Substitutions in a minibinder against an XRE family transcriptional regulator

A tryptophan near the start of the chain marks the binding site on this target, an XRE family transcriptional regulator. The site also includes two phenylalanines and several charged side chains, and the binder is a 77-residue helical protein. All structures and outcomes here are computed, and none has been checked by experiment.

Target sequence: MEKINNNLTSWDDHLDNKYGKQGTTTREKYEQEFEAFKIGVLIQEARKKQHLTQEQLAEKVGTTKNYISRIENNASDIRLSTLMRIISEGLGGHLKLSVDI

Starting binder: MSLSPEQKADMLKSFSKRFKGRDSGAAIMFSAVIDRAKNGDLDEVEEVFKEELEETDNPFLKTFLTDALEYVKSLKQ

Folding the sequences together gives this model.
């Protein structure tokens, strides 16, 4: 049921209309890409706070600048172990995860 | 059809909460947009999204900004 009694369309309602409700195939693909984008942004933010270039971060982690650049723009294929290495060895941080069900 | 500046800002904050980091570049961009929306100037919000869409090479950010433009346009009706 749409929010008929409210003339205001929320962002979540906008996504529901465009991609379907949460739990559907199309909506879940959107949500997966959104999370991958957020991961890339978080890595870039943390790197900049440490005053590191992409090349310097790559050297700390043992990978290439091009790989860091790709992950910061699209982390859809990042392995959890690689993410943890970037955060701990590259950025000196700690990864905490939560899951909403 | 018309939203108060507060309602517009609340809806834009709802759309930006999909970013969990406060210091991300996207969150900073949406914070600046939210500040402009407090005055009810959705035309400026639309222009900011159009400029960012033109400048980015990130495929998902393009998708996200296209969706955001559609959303902002719907708020103007």
């Amino acid at each position: 049921m749409e929010k008929i009694n409210n003339n205001l369309t929320s962002w979540d309602d906008h996504l529901d209309n465009k991609y379907g409700k949460q739990g559907t195939t199309t909506r879940e693909k959107y949500e997966q890409e959104f999370e991958a984008f957020k991961i890339g942004v978080l890595i870039q933010e943390a790197r900049k706070k440490q005053h590191l270039t992409q090349e310097q971060l790559a050297e700390k982690v043992g990978t290439t600048k091009n790989y860091i650049s790709r992950i910061e723009n699209n982390a859809s294929d990042i392995r959890l172990s690689t993410l943890m290495r970037i955060i701990s060895e590259g950025l000196g941080g700690h990864l905490k995860l939560s899951v909403d069900i | 059809m018309s939203l108060s500046p507060e309602q517009k800002a609340d809806m834009l904050k709802s759309f930006s909460k999909r970013f969990k980091g406060r210091d991300s570049g996207a969150a900073i961009m949406f914070s600046a947009v939210i500040d402009r929306a407090k005055n009810g100037d959705l035309d400026e919000v639309e222009e900011v999204f159009k400029e960012e869409l033109e400048e980015t090479d990130n495929p998902f950010l393009k998708t996200f900004l296209t969706d955001a433009l559609e959303y902002v346009k719907s708020l103007k009706q």

Each design adds substitutions to the incumbent, the best binder so far, and is compared with it. Substitutions always refer to the binder, and are dropped unless the design becomes the incumbent.

The first design is S2N+F15M+I28K+N58Y. Binder Phe15 lies against target Trp11, and the loop residue Asn58 meets target Phe37 and Asn73; the other two have no stable contact. Predicted affinity rises, and this design becomes the incumbent. The pose shifts, with Met15 still on Trp11 and Tyr58 adding a contact to target Val41 and a hydrogen bond to target Gln44. Binder Met29 also reaches Phe37 and Val41. Better coverage of this nonpolar patch is a plausible cause, though no substitution is isolated.

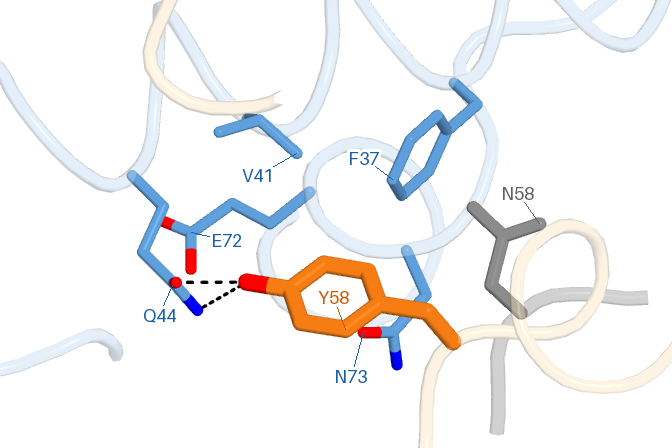
N58Y, with the old binder laid onto the new pose, shows the old side chain in gray, the new in orange and target residues including Phe37, Val41 and Gln44 in blue. Throughout, dashed lines are the polar contacts of just the one model drawn; the description keeps to bonds found in a majority of the models.

In Q7A+R18L+R22V+F60L, the interface positions are binder Arg18, which pairs with target Glu31 near the like charge of target Arg27, and binder Phe60, which rests against target Tyr30, Glu33, Phe34 and Phe37. Predicted affinity falls. In a shifted pose, Leu18 meets target Trp11 and Phe34 and Val22 meets target Lys38, but the salt bridge is gone and Leu60 misses Tyr30. These losses may outweigh the new packing.

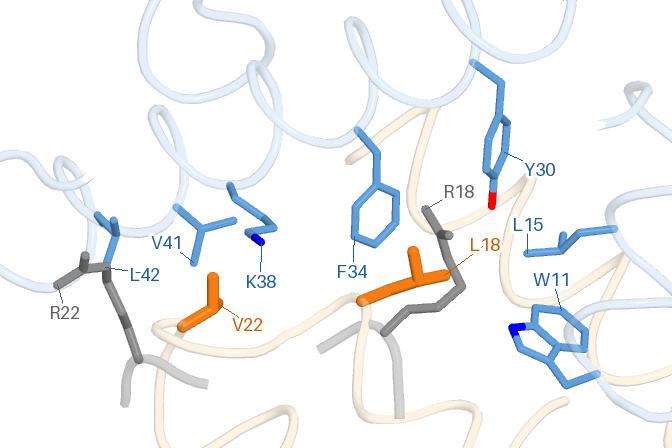
R18L and R22V are shown with target Trp11, Phe34 and Lys38.

M1Y+R22N+D67Y+E70T alters two noncontacting loop residues and two acids on helix 4. Both acids form salt bridges with target Lys18, and binder Asp67 also hydrogen bonds to target His14 and Tyr19. The design is much less likely to bind, by the model, and cannot be placed reliably. Removing both partners of the lysine is the likeliest explanation.

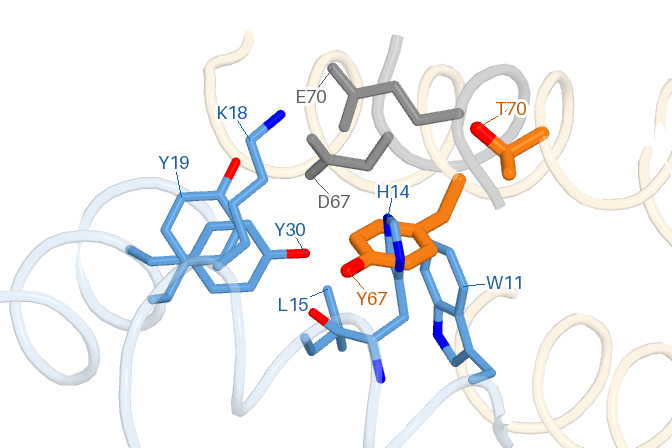
D67Y and E70T, laid onto the earlier pose, appear beside target His14, Lys18 and Tyr19.

F19K+A68V+Y71Q+L75I changes binder residues that touch target Phe34, Trp11, the stretch from Thr9 to His14, and Leu8, respectively. Binder Tyr71 also hydrogen bonds to the target backbone. The combination is computed to be strongly unfavorable, with no dependable pose. Losing two aromatic rings and putting a charge beside Phe34 could each contribute.

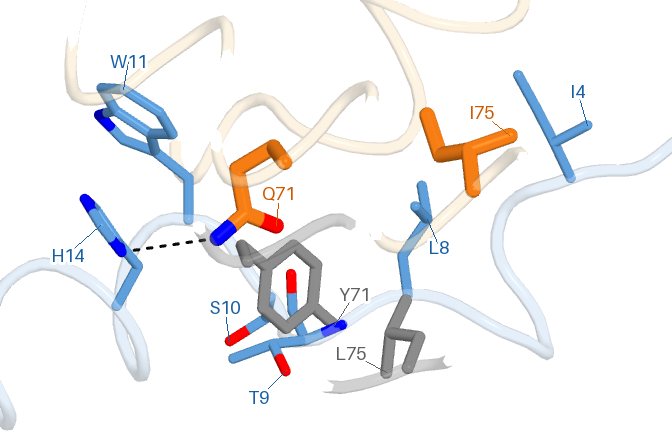
Y71Q and L75I are drawn with target Leu8, Thr9, Trp11 and His14.

K17Q+F19Y+S24N+Y58H replaces binder Lys17, paired with target Asp12; Phe19, on target Phe34; the noncontacting Ser24; and Tyr58, on target Phe37 and Val41. Predicted affinity decreases. The salt bridge disappears, and binder Tyr19 meets Phe37 instead of Phe34. His58 hydrogen bonds to target Asn73 but loses Val41 and Gln44, suggesting that the smaller ring covers this patch less well.

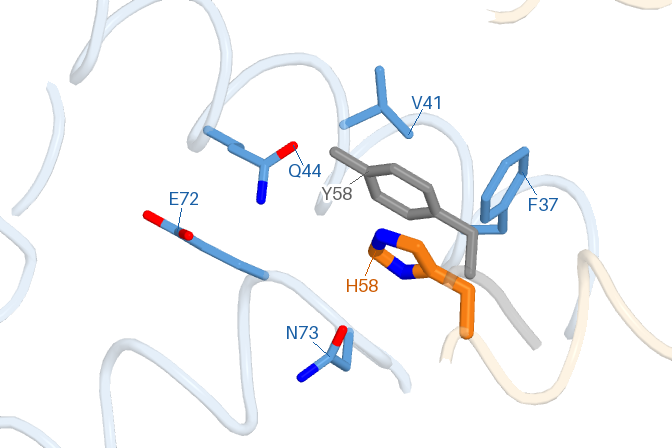
Y58H is shown among target Phe37, Val41, Gln44 and Asn73.

F60P+L75N acts at both ends of helix 4, where binder Phe60 spans target Tyr30 through Phe37 and Leu75 touches target Leu8. Predicted affinity falls sharply. Asn75 gains a hydrogen bond to the backbone of target Thr9, but Pro60 keeps only Phe37 of the former partners, adding target Asn73. Proline probably cannot fill the space the ring leaves.

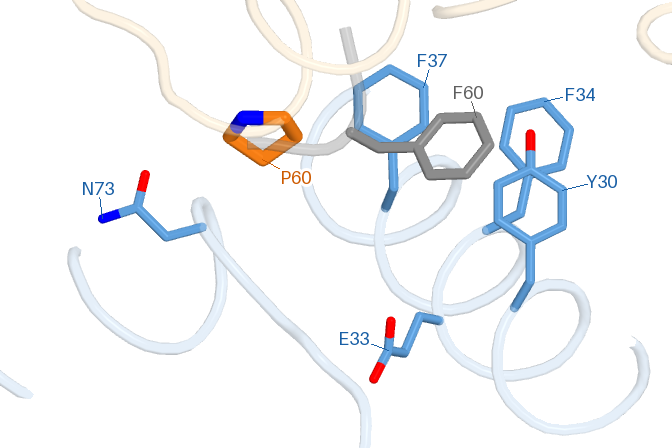
F60P is drawn with target Tyr30, Glu33, Phe34 and Phe37.

In R18Q+A26I+A68R+Y71W, binder Arg18 starts out paired with target Glu31, Ala26 lies against target Phe37 and Lys38, and Ala68 and Tyr71 adjoin target Trp11. The result is computed to be highly unfavorable, and the binder's placement is uncertain. Larger side chains may crowd the interface, while the charge at 18 and the hydroxyl at 71 are also lost.

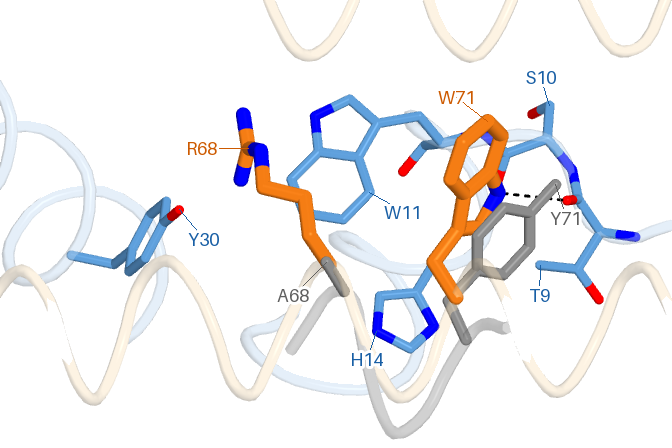
Y71W and A68R appear with target Thr9, Trp11 and His14.

Y58D+D67F exchanges the ring on target Phe37 and Val41 for an acid, and the acid on target Lys18 for a ring. Predicted affinity drops steeply, and no trustworthy complex emerges. Both changes seem mismatched: one brings charge to a nonpolar patch, and the other removes a salt bridge and side-chain hydrogen bonding.

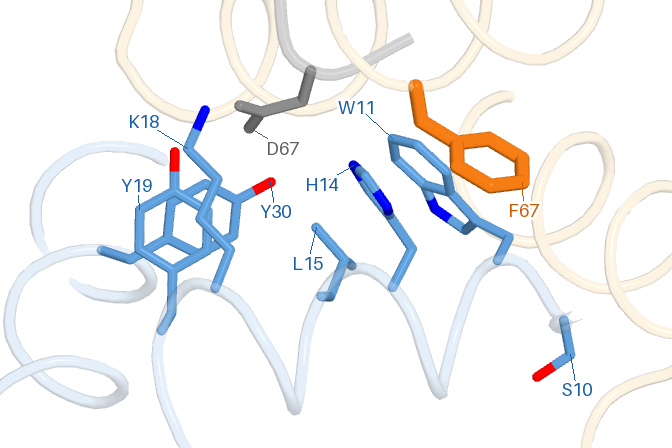
D67F, laid onto the earlier pose, is shown with target Trp11, His14, Lys18 and Tyr19.

R18K+D23N+A27G+D57T revisits binder Arg18, near target Glu31 and Arg27. Binder Asp57 only grazes target Asn73, and the other two lack stable contacts. This design is more likely to bind, by the model, and becomes the incumbent. Binder Lys18 keeps the Glu31 salt bridge, lies against target Phe34 and hydrogen bonds through its backbone to target Lys38. It also escapes the close approach to Arg27, so less repulsion may explain part of the gain.

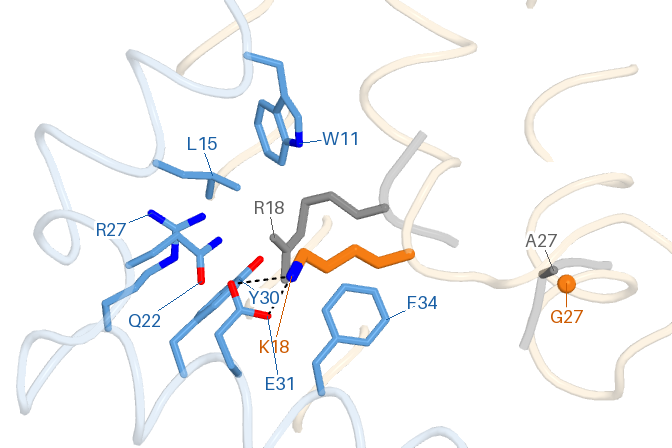
R18K and A27G are drawn with target Arg27, Glu31 and Phe34.

S14G+G25A changes binder Ser14, against target Trp11, and Gly25, which only skims target Val41 and Glu45. Predicted affinity increases, and both substitutions are carried forward in the new incumbent. Gly14 has little contact with Trp11, whereas Ala25 settles against Val41 and Glu45. The added methyl group probably fills a small gap and may steady helix 2, although it is not tested alone.

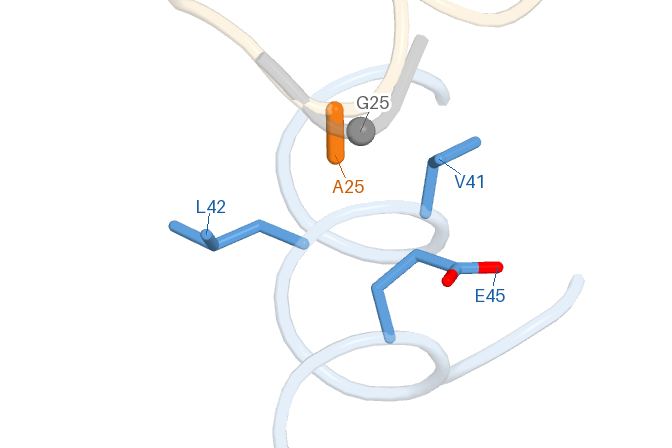
G25A is shown beside target Val41, Leu42 and Glu45.

Y58F+P59E+F64Y+E70D involves binder Tyr58, hydrogen bonded to target Gln44; Pro59, on target Asn73; Phe64, on target Trp11 and Phe34; and Glu70, paired with target Lys18. Predicted affinity is essentially unchanged, so the incumbent stays. Phe58 still covers target Phe37 and Val41, suggesting that the ring matters more than its hydroxyl. New hydrogen bonds from Glu59 to target Asn73 and Asn74, and from Tyr64 to Trp11, may offset the lost Phe34 contact and the salt bridge that the shorter Asp70 fails to make.

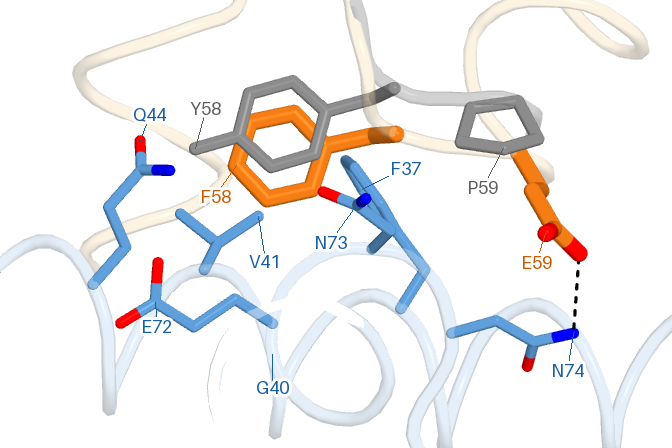
Y58F and P59E appear with target Phe37, Val41, Gln44, Asn73 and Asn74.

F49L+E55K changes two residues in binder helix 3, neither in stable contact with the target. The pair is computed to be strongly unfavorable. The new side chains make no stable contact either, and binder Met29 loses target Phe37. The contacts do not explain so large a drop; an effect on the binder's own fold is possible.

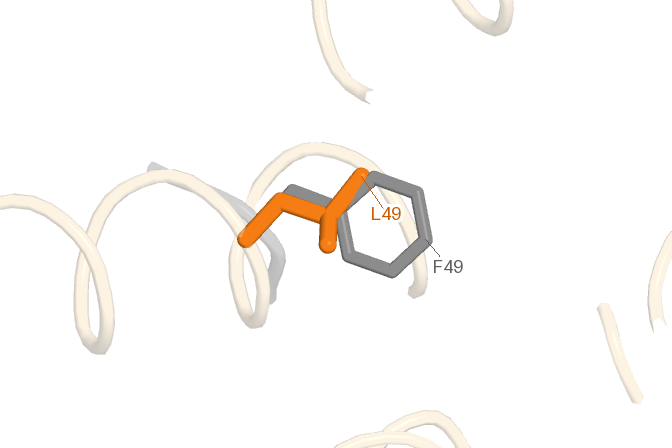
F49L is shown with no target residue close enough to be drawn.

M15I+K18R+F49L+L69I alters binder Met15, on target Trp11, and binder Lys18, paired with target Glu31, plus two noncontacting residues. Predicted affinity decreases greatly. Ile15 keeps Trp11 and Arg18 keeps the salt bridge, but the arginine again approaches target Arg27 and the backbone bond to target Lys38 is lost. Repulsion may contribute, though F49L, shared with the previous design, is also suspect.

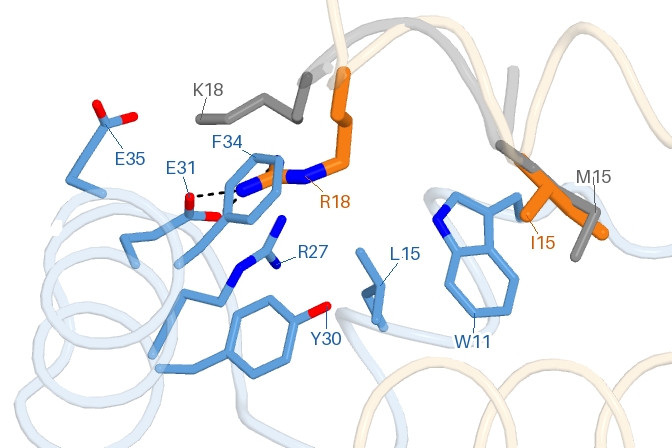
K18R and M15I are drawn with target Trp11, Arg27, Glu31 and Phe34.

In L3M+D10N+Y58H+L61V, binder Leu3 brushes target Leu8, Asp10 has no stable partner, and Tyr58 and Leu61 share target Phe37. The design is far less likely to bind, by the model. Met3 sits more closely against Leu8 and Val61 retains Phe37, but His58 again trades target Val41 and Gln44 for Asn73. The repeat strengthens the case for a larger, less polar ring here.

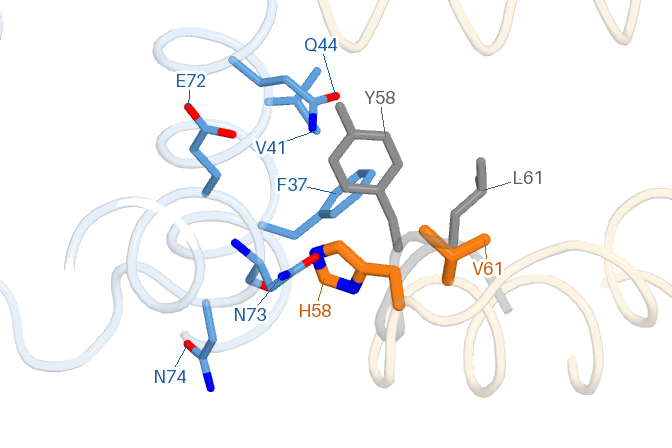
Y58H and L61V are shown with target Phe37, Val41, Gln44 and Asn73.

Q7V+G14A+F64M+L75F replaces binder Gln7, on target Leu8; Gly14 and Leu75, in light contact with target Trp11 and Thr9; and Phe64, which bridges target Trp11 and Phe34. Predicted affinity falls substantially. Phe75 picks up Leu8 as Val7 leaves it, while Met64 holds only Phe34. Binder Lys17 and Ala25 also lose their partners, so removing the bridging ring may loosen the wider interface.

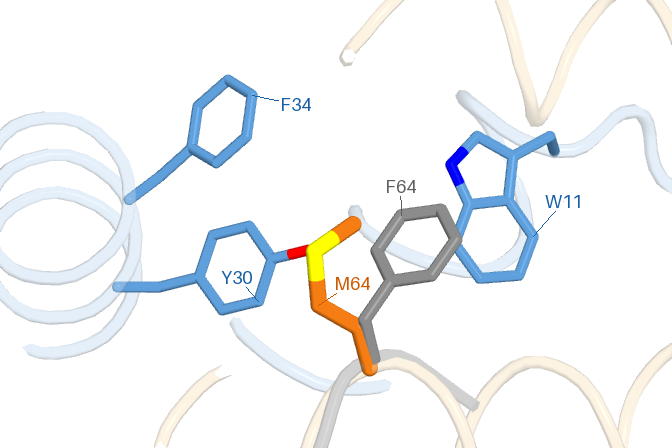
F64M appears with target Trp11, Tyr30 and Phe34.

K18W+F19Y+K20L+F60L changes binder Lys18, paired with target Glu31; Lys20, which grazes target Lys38; and Phe19 and Phe60, both against target Phe34 and Phe37. The set is computed to be very unfavorable, leaving the pose unresolved. Losing the salt bridge while disturbing both rings is a likely cause.

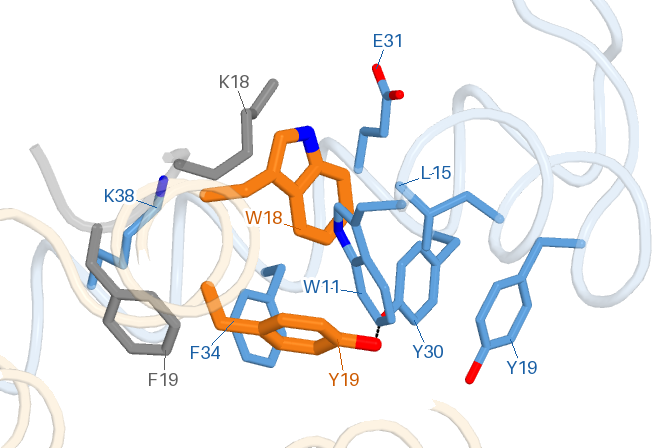
K18W and F19Y are drawn with target Trp11, Glu31, Phe34 and Lys38.

D10H+K18A+F19Y+F60Y changes the noncontacting binder Asp10, removes the partner of target Glu31, and adds hydroxyls to the rings on target Phe34 and Phe37. Predicted affinity plunges, and the model finds no reliable arrangement. Burying hydroxyls may be costly, but the missing salt bridge could matter as much.

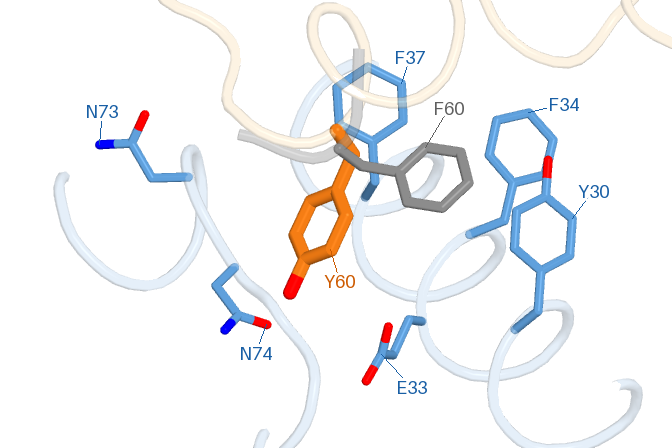
F60Y is shown among target Tyr30, Glu33, Phe34 and Phe37.

F19M+Y58N replaces two binder rings that share target Phe37, with Phe19 also on target Phe34 and Tyr58 on target Val41 and Gln44. This design is much less likely to bind, by the model. Met19 retains only Phe34, Asn58 retains only Phe37, and binder Phe64 loses Phe34. Thinner aromatic packing probably accounts for the decline.

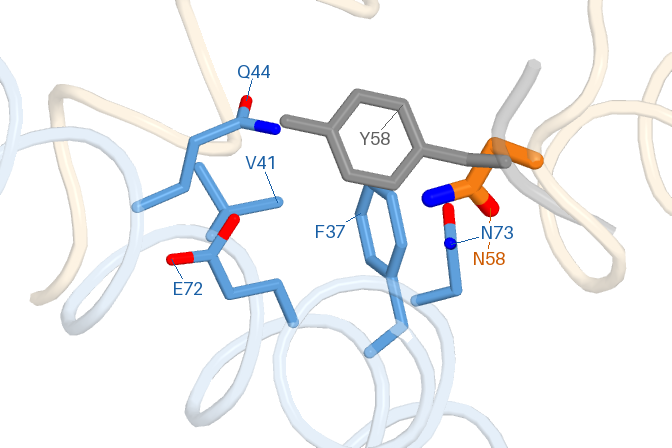
Y58N appears beside target Phe37, Val41 and Gln44.

F19Y+F60L+E70L+L75G alters the binder rings on target Phe34 and Phe37, the glutamate paired with target Lys18, and a leucine just touching target Thr9. Predicted affinity decreases markedly, with no credible placement. Every design containing F19Y or F60L fares worse than its incumbent, suggesting a preference for phenylalanine, although neither is tested alone.

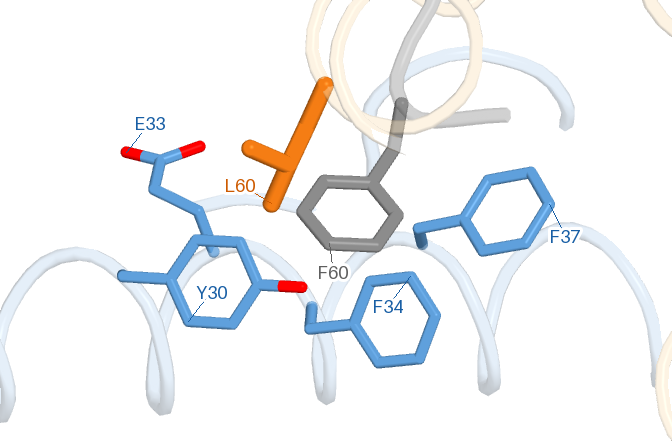
F60L is drawn with target Tyr30, Glu33, Phe34 and Phe37.

The best design overall combines S2N+F15M+I28K+N58Y, R18K+D23N+A27G+D57T and S14G+G25A. It is far more likely to bind than the starting design, by the model, and its interface is predicted with confidence.

Final binder: MNLSPEQKADMLKGMSKKFKGRNSAAGKMFSAVIDRAKNGDLDEVEEVFKEELEETTYPFLKTFLTDALEYVKSLKQ

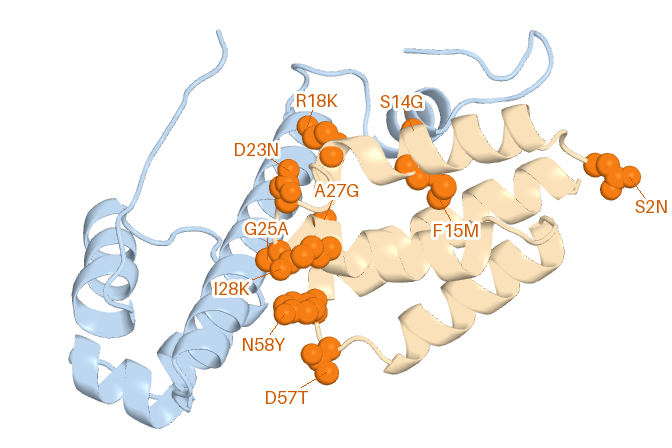
The final complex shows the target in pale blue, the binder in pale orange and side chains that differ from the start as orange spheres.

The predictions favor a binder that covers target Trp11, Phe34, Phe37 and Val41 with aromatic and nonpolar side chains. That means phenylalanine at binder positions 19 and 60, a ring at 64, tyrosine or perhaps phenylalanine at 58, and Tyr71 along the target backbone near Trp11. Binder Met15 and Met29 add packing, and alanine suits the gap at 25. Around this core, the favored charges are lysine at binder 17 and 18, facing target Asp12 and Glu31, and binder Asp67 and Glu70, facing target Lys18.

The predictions disfavor smaller or more polar residues at 19, 58 and 60, arginine or uncharged residues at 18, and aromatic replacements for Asp67. They also caution against assuming that residues away from the interface, such as binder Phe49, are free to change. Because every design changes several residues at once, each single-position preference remains an inference.